The target was a YppE family protein from Peribacillus tepidiphilus.

Target sequence: MDYENVRSATNDLIRLNNRCNEIFEETRRNDKEPDFYQQVKPFADEVQGTSEKWLELMGNWIKKENPRYIHLIQCIQTVENLNMIAVQAFYPKTSYNRFKSHYQSVDFQLKNILKHVSDCVHGN

Starting minibinder sequence: SALRIFRRFFREIREAGNYKEAHALLYVLVRLILRLRPRDERQSRILREAKEAFSRFMERHPNASFDSEEAKEELRRLLDDIERMIVEFLSR

Predicted starting complex, target first:
């Protein structure tokens, strides 16, 4: 049960990170300034709420399973990056290379965590 | 450690290309700071002071008012104050 919740929440963050990249590409193509209350805030709130739940789940799972290759600081840094790019994706002047680097780092970390969570659960 | 976690937000807000981006990043930073878990009354007081500072700033600078040099300077002062509070929060 804990494993399914962690796996599901990790996939939710992967989906939100992919959505950040989609928003970024749309923003650059359209070159339109966003409406903060109609566009930025609702998405930022979704990302923050979802990442908060994920971080709680990861904290509990790490405490219980003491995994060798997953550390809470990695999870915290991933959440920080995701919350930052969730906002920056809406603004046309955001650096392309810097955004893509953060997006790719978040994607890599989440997929790596998902893999290790699945490995630890194997045989339950 | 924990200060490193917020360091990128402070930098990105200070370096943002326009005040609306800075405001949006500040919104997220505030919410992250308010999720810190105080362990004693000193830390609780620091978070209350940070919350009050954000509230006063937002009252003086509704969404559309960040475009003056005065507003930018007040934002810089707020960021300096908040960074100081976080350092104090994390100190022993």
């Amino acid at each position: 049960m804990d494993y399914e919740n962690v796996r599901s929440a990790t996939n939710d963050l992967i989906r939100l990170n992919n959505r950040c990249n989609e928003i970024f590409e749309e923003t650059r193509r359209n070159d339109k300034e966003p409406d903060f209350y109609q566009q930025v805030k609702p998405f930022a709130d979704e990302v923050q709420g979802t990442s908060e739940k994920w971080l709680e789940l990861m904290g509990n799972w790490i405490k219980k399973e003491n995994p060798r290759y997953i550390h809470l600081i990695q999870c915290i840094q991933t959440v920080e990056n995701l919350n930052m790019i969730a906002v920056q994706a809406f603004y046309p002047k955001t650096s392309y290379n810097r955004f893509k680097s953060h997006y790719q780092s978040v994607d890599f970390q989440l997929k790596n965590i998902l893999k290790h969570v699945s490995d630890c659960v194997h045989g339950n | 450690s924990a200060l490193r976690i917020f360091r990128r937000f402070f930098r990105e807000i200070r370096e943002a290309g326009n005040y609306k981006e800075a405001h949006a990043l500040l919104y997220v930073l505030v919410r992250l700071i308010l999720r810190l878990r105080p362990r004693d009354e000193r830390q609780s007081r620091i978070l209350r002071e940070a919350k009050e500072a954000f509230s006063r700033f937002m009252e003086r600078h509704p969404n559309a008012s960040f475009d003056s040099e005065e507003a930018k300077e007040e934002l810089r002062r707020l960021l300096d104050d908040i960074e100081r509070m976080i350092v104090e929060f994390l100190s022993r």

All structures and changes in binding described here came from computation, not from experiment.

The first variant carried Y27N, in helix 2 of the binder, and ranked worse than the starting design, which served as the reference. Y27 had rested against target F36, K41 and D45 and formed a hydrogen bond with D45. Asparagine only grazed F36. It was probably too short to reach the acid, and it had no ring to replace the lost packing.

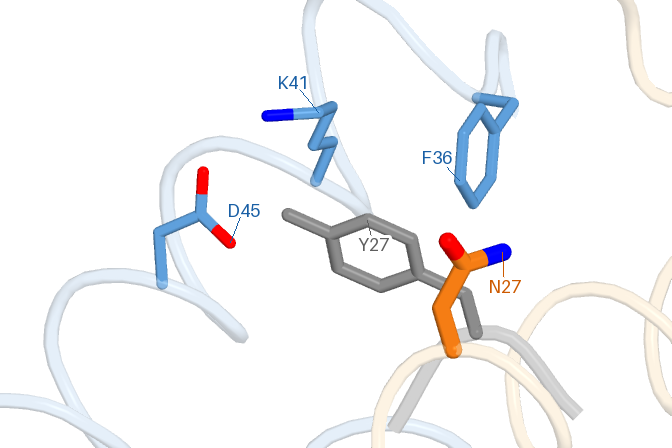
Y27N beside target F36, K41 and D45, with the old side chain in gray, the new one in orange and target residues in blue. Each close-up shows one of several predicted models, with close polar atoms joined by dashes; a bond that most other predictions lack is treated as absent in the text.

With Y27S at the same position, predicted affinity also decreased. Serine made no lasting contact with the target, and binder A24 and V28 lost their packing against target Y91 and V87, respectively. A hydroxyl alone was apparently no substitute for one held out on an aromatic ring, and Y27 was retained.

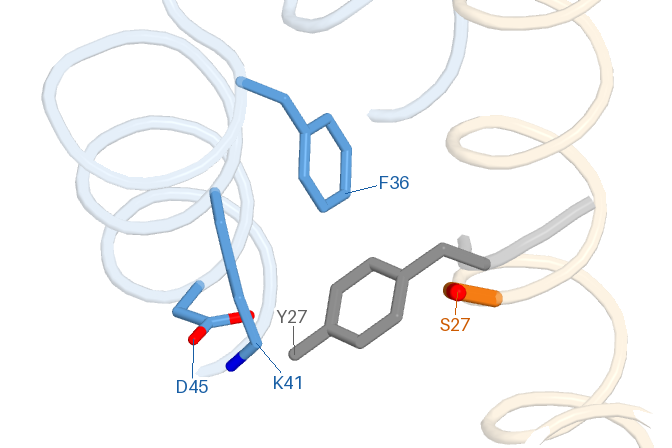
Y27S with target F36, K41 and D45.

K20I, also in helix 2, was disfavored by the calculation. The lysine had formed a salt bridge with E33 in a target loop, whereas isoleucine leaned on target Y91. The cost could have come from losing the charge pair or from introducing a β-branched side chain, and this variant did not distinguish the two.

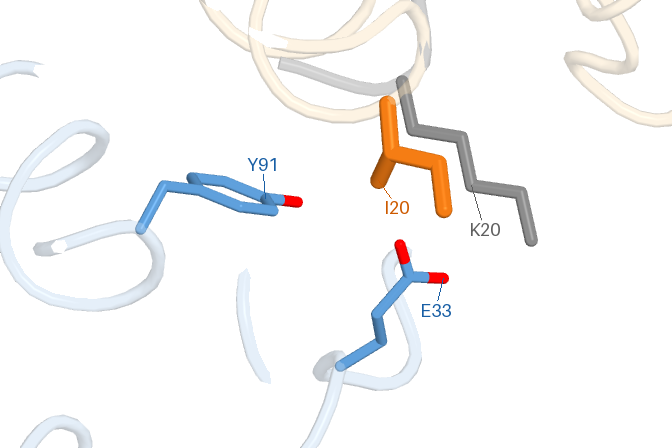
K20I with target E33 and Y91.

The binder loop mutation N63R left predicted binding about the same and was not adopted. Asparagine had only brushed target Y37, and arginine found no steady partner, so there seemed little to lose or gain.

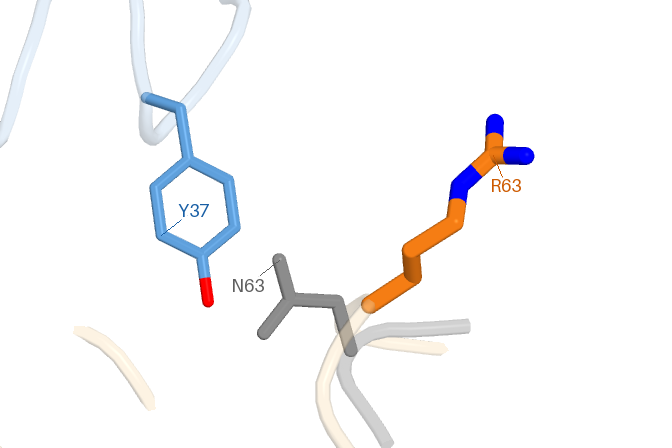
N63R near target Y37.

K20M ranked level with the reference, which stayed in place. Methionine gave up the salt bridge to target E33 but lay against both E33 and Y91. The charge was therefore dispensable in the model, and a flexible, unbranched chain may have suited this spot better than isoleucine had.

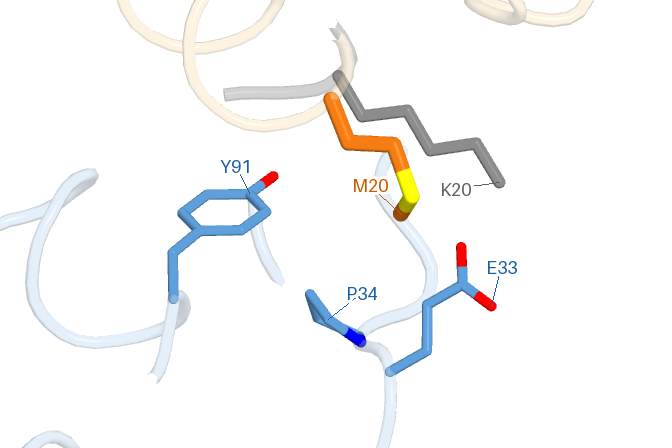
K20M with target E33, P34 and Y91.

I13V, in helix 1, was predicted to boost binding and became the new reference. Neither isoleucine nor valine touched the target consistently, so the contacts did not explain the gain. Removing one carbon may have changed how the binder's helices settled against each other.

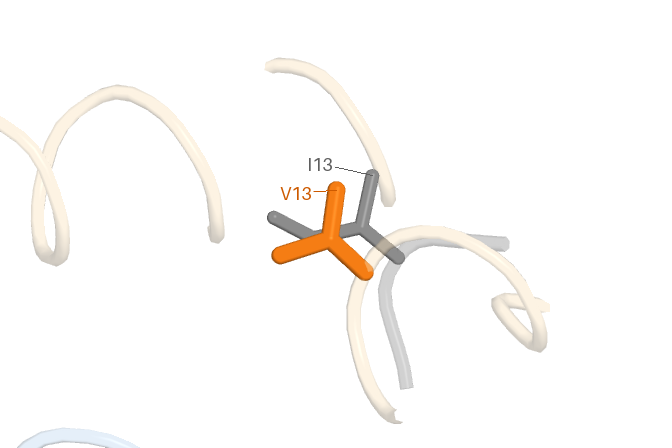
I13V, with no target residue close enough to be drawn.

On this background, E12F in helix 1 weakened the modelled interaction. The glutamate had packed against target M84, accepted a hydrogen bond from Q88 and paired with R98. Phenylalanine kept the M84 contact and reached target H102, but could make neither polar interaction, and binder I5 lost contact with target I76. An aromatic ring seemed a poor exchange for a carboxylate at this partly polar site.

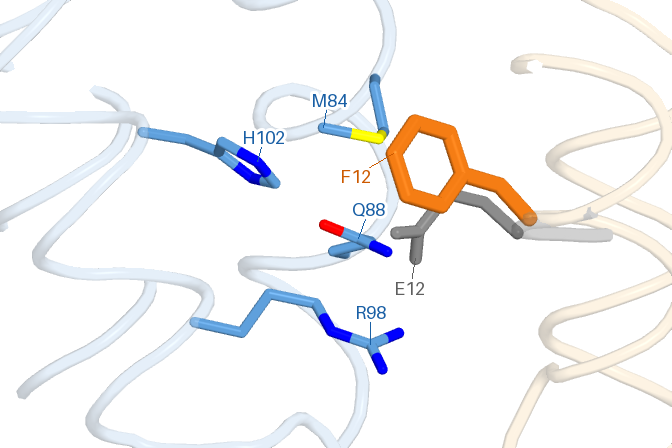
E12F among target M84, Q88, R98 and H102.

E21Q, in helix 2, increased predicted affinity and was carried forward with I13V. Glutamine stayed against target Y91, as glutamate had, and added a hydrogen bond to T94 in the same loop. Elsewhere, binder L25 gained contact with target Q88, while binder I5 parted from target I76. An amide is about the size of a carboxylate but is neutral and can donate hydrogen bonds, which may have made it easier to accommodate against this loop.

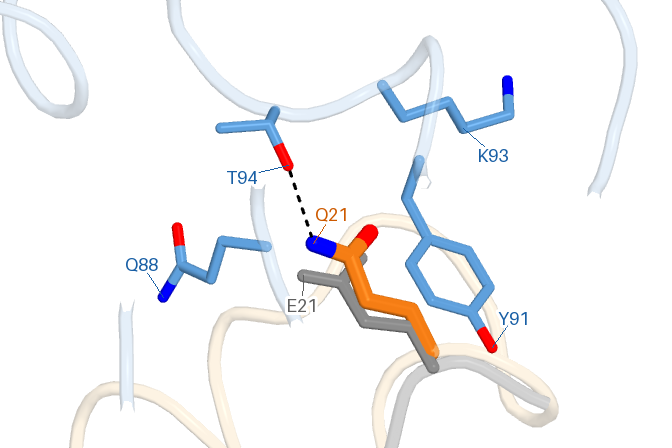
E21Q with target Q88, Y91, K93 and T94.

The next variant combined F9M, H23R and P62R, and it ranked worse than the reference. In helix 1, methionine kept the phenylalanine's contact with target M84 and also touched E80. In helix 2, arginine lost the packing that H23 had made on target F36. In the binder loop, the backbone hydrogen bond from P62 to target Y37 disappeared, as did the contact between binder M58 and that tyrosine. The losses clustered on two neighboring target aromatics, but no single mutation could be blamed.

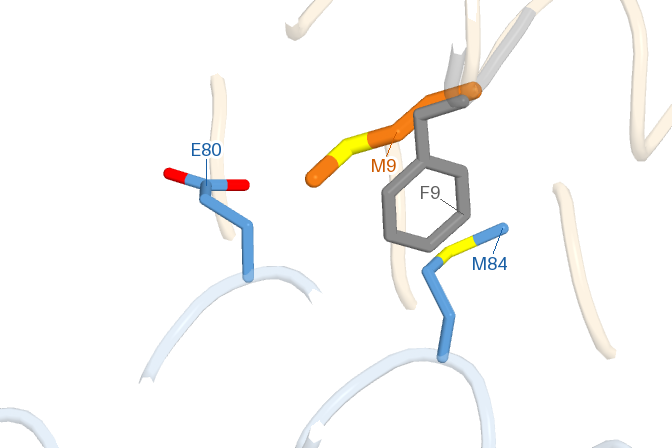
F9M with target E80 and M84.

Together, A2I, R4G and R31K were favored by the calculation, and all three entered the reference. Near the start of helix 1, I2 lightly touched target I73 and I76, where alanine had made no steady contact; position 4 had no steady partner before or after. In helix 2, K31 preserved the arginine's salt bridge to target D45 and its packing on Q48, but not the hydrogen bond to Q48. Binder M58 also lost contact with target Y37. These changes offered no clear reason for the gain, which belonged to the set as a whole.

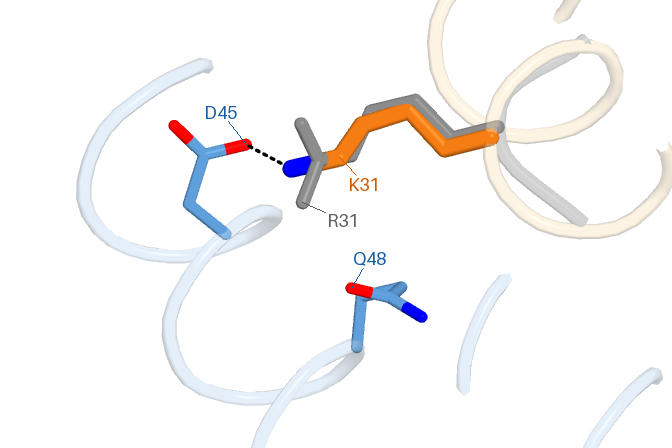
R31K with target D45 and Q48.

A variant with F9M, G17T and Q21E was predicted to diminish binding. M9 touched target E80 and M84 just as F9 had, and T17 in the binder loop packed against target K93, which glycine had only skimmed. Glutamate at position 21 remained on target Y91 but lost the glutamine's hydrogen bonds to Q88 and T94, while binder L25 shifted from target Q88 to M84. The missing hydrogen bonds were a plausible cause, consistent with the earlier E21Q result, though the three mutations were not separated here.

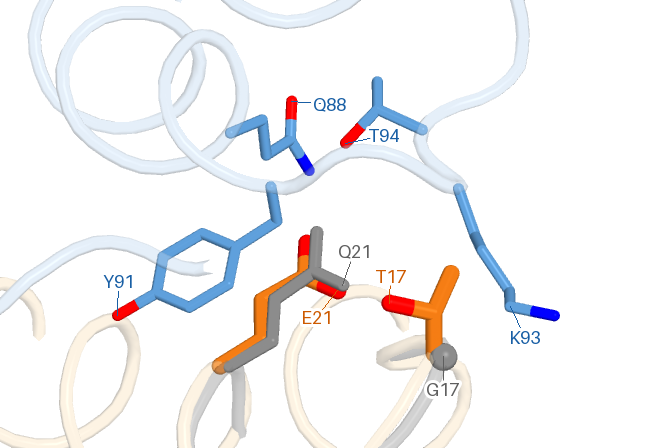
Q21E and G17T with target Q88, Y91, K93 and T94.

K20G made no appreciable difference to predicted affinity and was not kept. In this reference the lysine only grazed target Y91, and glycine did the same. Target F36 lost contact with binder H23 and gained one with binder A64. That the whole side chain could go suggested it contributed little at this stage.

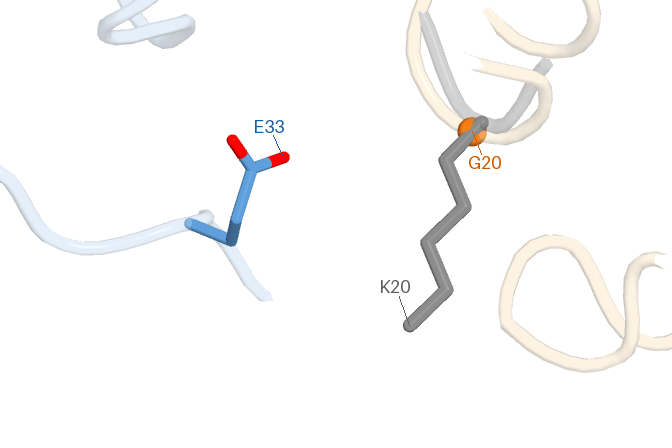
K20G near target E33.

The calculation was similarly indifferent to R35S, farther along helix 2, and the reference was unchanged. Arginine had rested on target E52, whereas serine made only glancing contact with Q48 and E52. Binder I2 and N18 picked up contacts with target I76 and K93, respectively, and binder H23 left target F36. Position 35 appeared not to need a long, charged side chain.

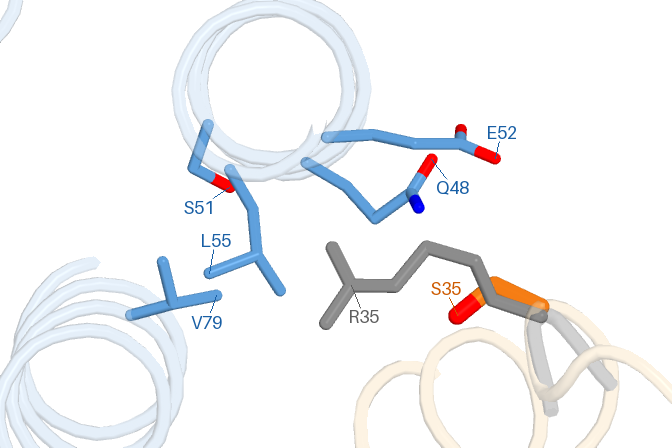
R35S with target Q48, S51, E52, L55 and V79.

Tested alone, F9M ranked about the same as the reference and was not adopted. Methionine covered target E80 and M84 as phenylalanine had, suggesting that either hydrophobic side chain could serve. Binder I2 and L25 gained packing on target I76 and M84, respectively, while binder E12 lost its bonds to target Q88 and R98. Either the gains offset that loss, or those bonds mattered less than E12F had implied.

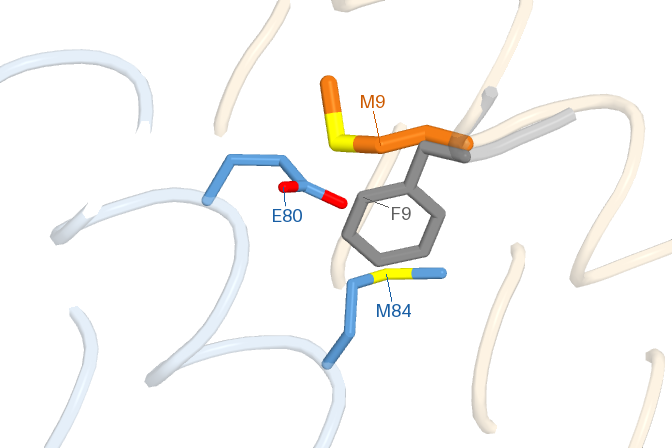
F9M beside target E80 and M84.

Predicted affinity decreased with F6L in helix 1. The phenylalanine had lain against target E80, but leucine made no stable contact, and binder L32 came away from E80 as well. Although glutamate ends in a charge, its methylene groups offer a surface for packing. The larger ring may have been needed both to reach that surface and to support L32.

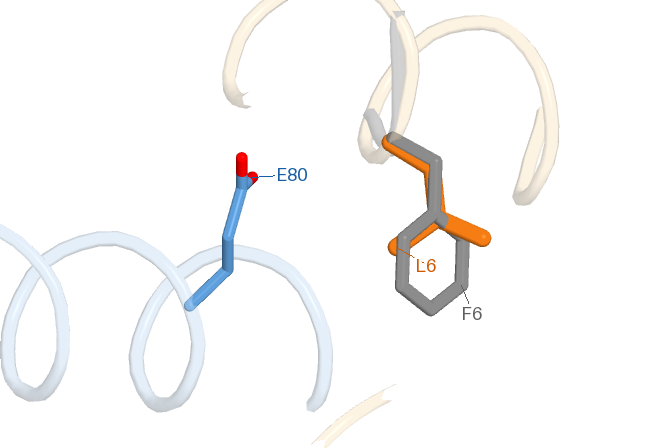
F6L with target E80.

When I5Q, E12Q and K20L were introduced together, the modelled interaction became much weaker. In helix 1, I5 had spanned target I73, Q77 and E80, and glutamine retained only Q77. Q12 still touched target M84 and hydrogen-bonded to Q88, but could not form the salt bridge with R98. L20, like the lysine, merely brushed target Y91. Reduced hydrophobic packing and the missing charge were both reasonable suspects, but their shares remained unresolved.

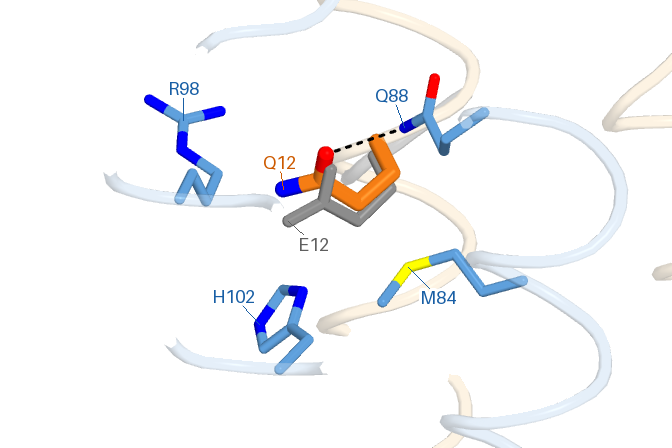
E12Q among target M84, Q88, R98 and H102.

A24T, in helix 2, was strongly disfavored by the calculation. Alanine had sat against target F36 and Y91. Threonine kept both, reached V40 and V87, and formed a hydrogen bond with Y91, while binder K20 gained contacts with target P34 and Y91. However, binder Q21 lost its hydrogen bond to target Q88, and binder H23 and Y27 lost packing on target F36 and D45, respectively. The extra contacts probably reflected crowding: a β-branched residue in a space suited to a methyl group could have displaced its neighbors, and threonine is also less at home in a helix.

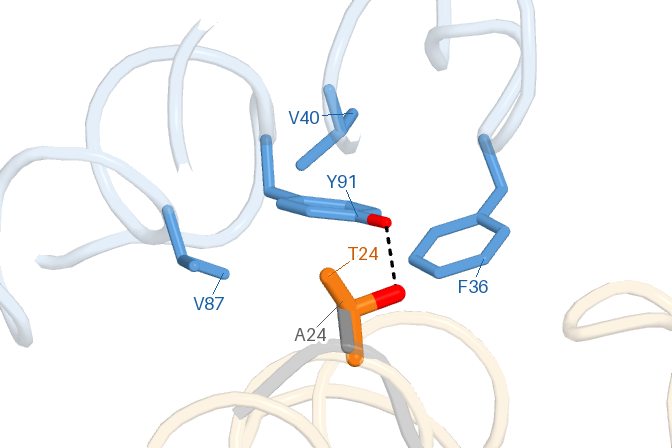
A24T among target F36, V40, V87 and Y91.

With H23R alone, predicted binding held steady, and the reference kept its histidine. Arginine lost the contact with target F36, and the backbone hydrogen bond from binder P62 to target Y37 also vanished, so neither looked essential. Since F9M had been neutral too, the earlier decline with F9M, H23R and P62R might have come from replacing the proline or from the combination, although the reference had changed in between.

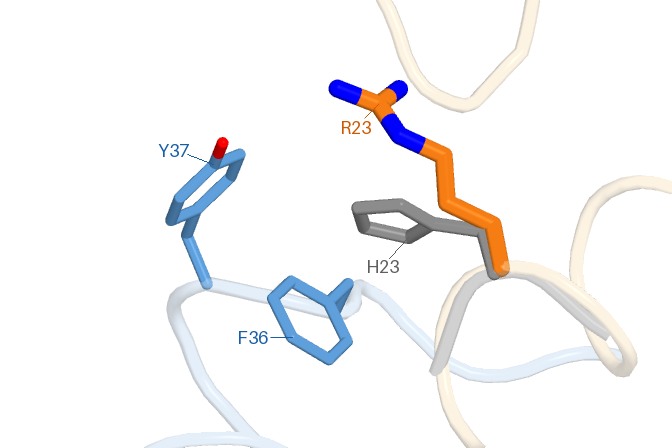
H23R with target F36 and Y37.

The combination of V13I, Q21E and K31R restored three starting residues and ranked far worse than the reference. Position 13 again made no steady target contact. E21 kept its packing on target Y91 and its hydrogen bond to T94, but lost the one to Q88. R31 held the salt bridge to target D45 and regained a hydrogen bond to Q48, and binder A24 and L25 added packing on target V87 and M84, respectively. These modest changes did not account for so large a drop, but its direction agreed with the separate gains from I13V and E21Q.

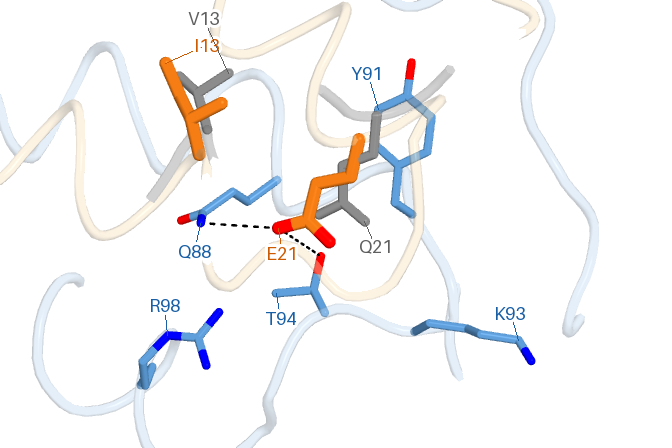
Q21E and V13I with target Q88, Y91, K93, T94 and R98.

The best design overall carried A2I, R4G, I13V, E21Q and R31K. It ranked far better than the starting design, and its interface was predicted with confidence.

Final minibinder sequence: SILGIFRRFFREVREAGNYKQAHALLYVLVKLILRLRPRDERQSRILREAKEAFSRFMERHPNASFDSEEAKEELRRLLDDIERMIVEFLSR

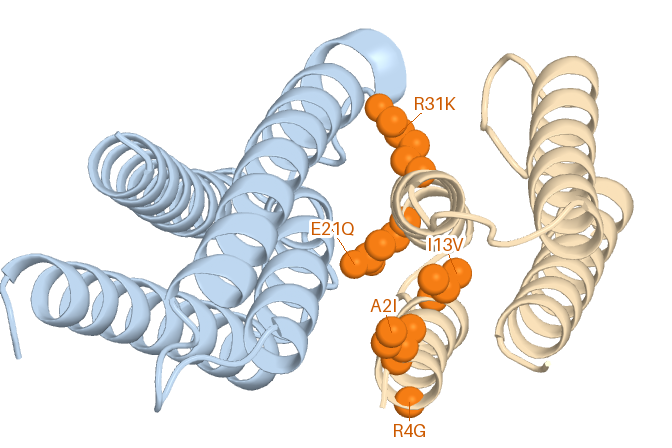
The final complex, with the target in pale blue, the binder in pale orange and side chains that differ from the start as orange spheres.

Against this target, the predictions favored two binder helices that combined close packing with a few well-placed polar groups. On helix 1, they favored a large aromatic at position 6 against target E80 and accepted phenylalanine or methionine at position 9 over target M84. The best design also kept a hydrophobic I5 against target I73, Q77 and E80, and an acidic E12 facing target Q88 and R98, although I5 was never tested alone. Valine was preferred to isoleucine at position 13, without steady target contact.

On helix 2, the predictions favored a neutral amide at position 21 for target Q88 and T94, a small alanine at position 24 against target F36 and Y91, and tyrosine at position 27 across target F36, K41 and D45. Either basic residue at position 31 paired with target D45, with lysine present in the best design. Binder positions 23, 35 and 63 tolerated the single mutations tried, and position 20 accepted methionine or glycine but not isoleucine. The calculations argued against shrinking binder F6 or Y27, putting threonine in place of A24, replacing E12 with an aromatic, returning a negative charge to position 21, or combining I5Q, E12Q and K20L.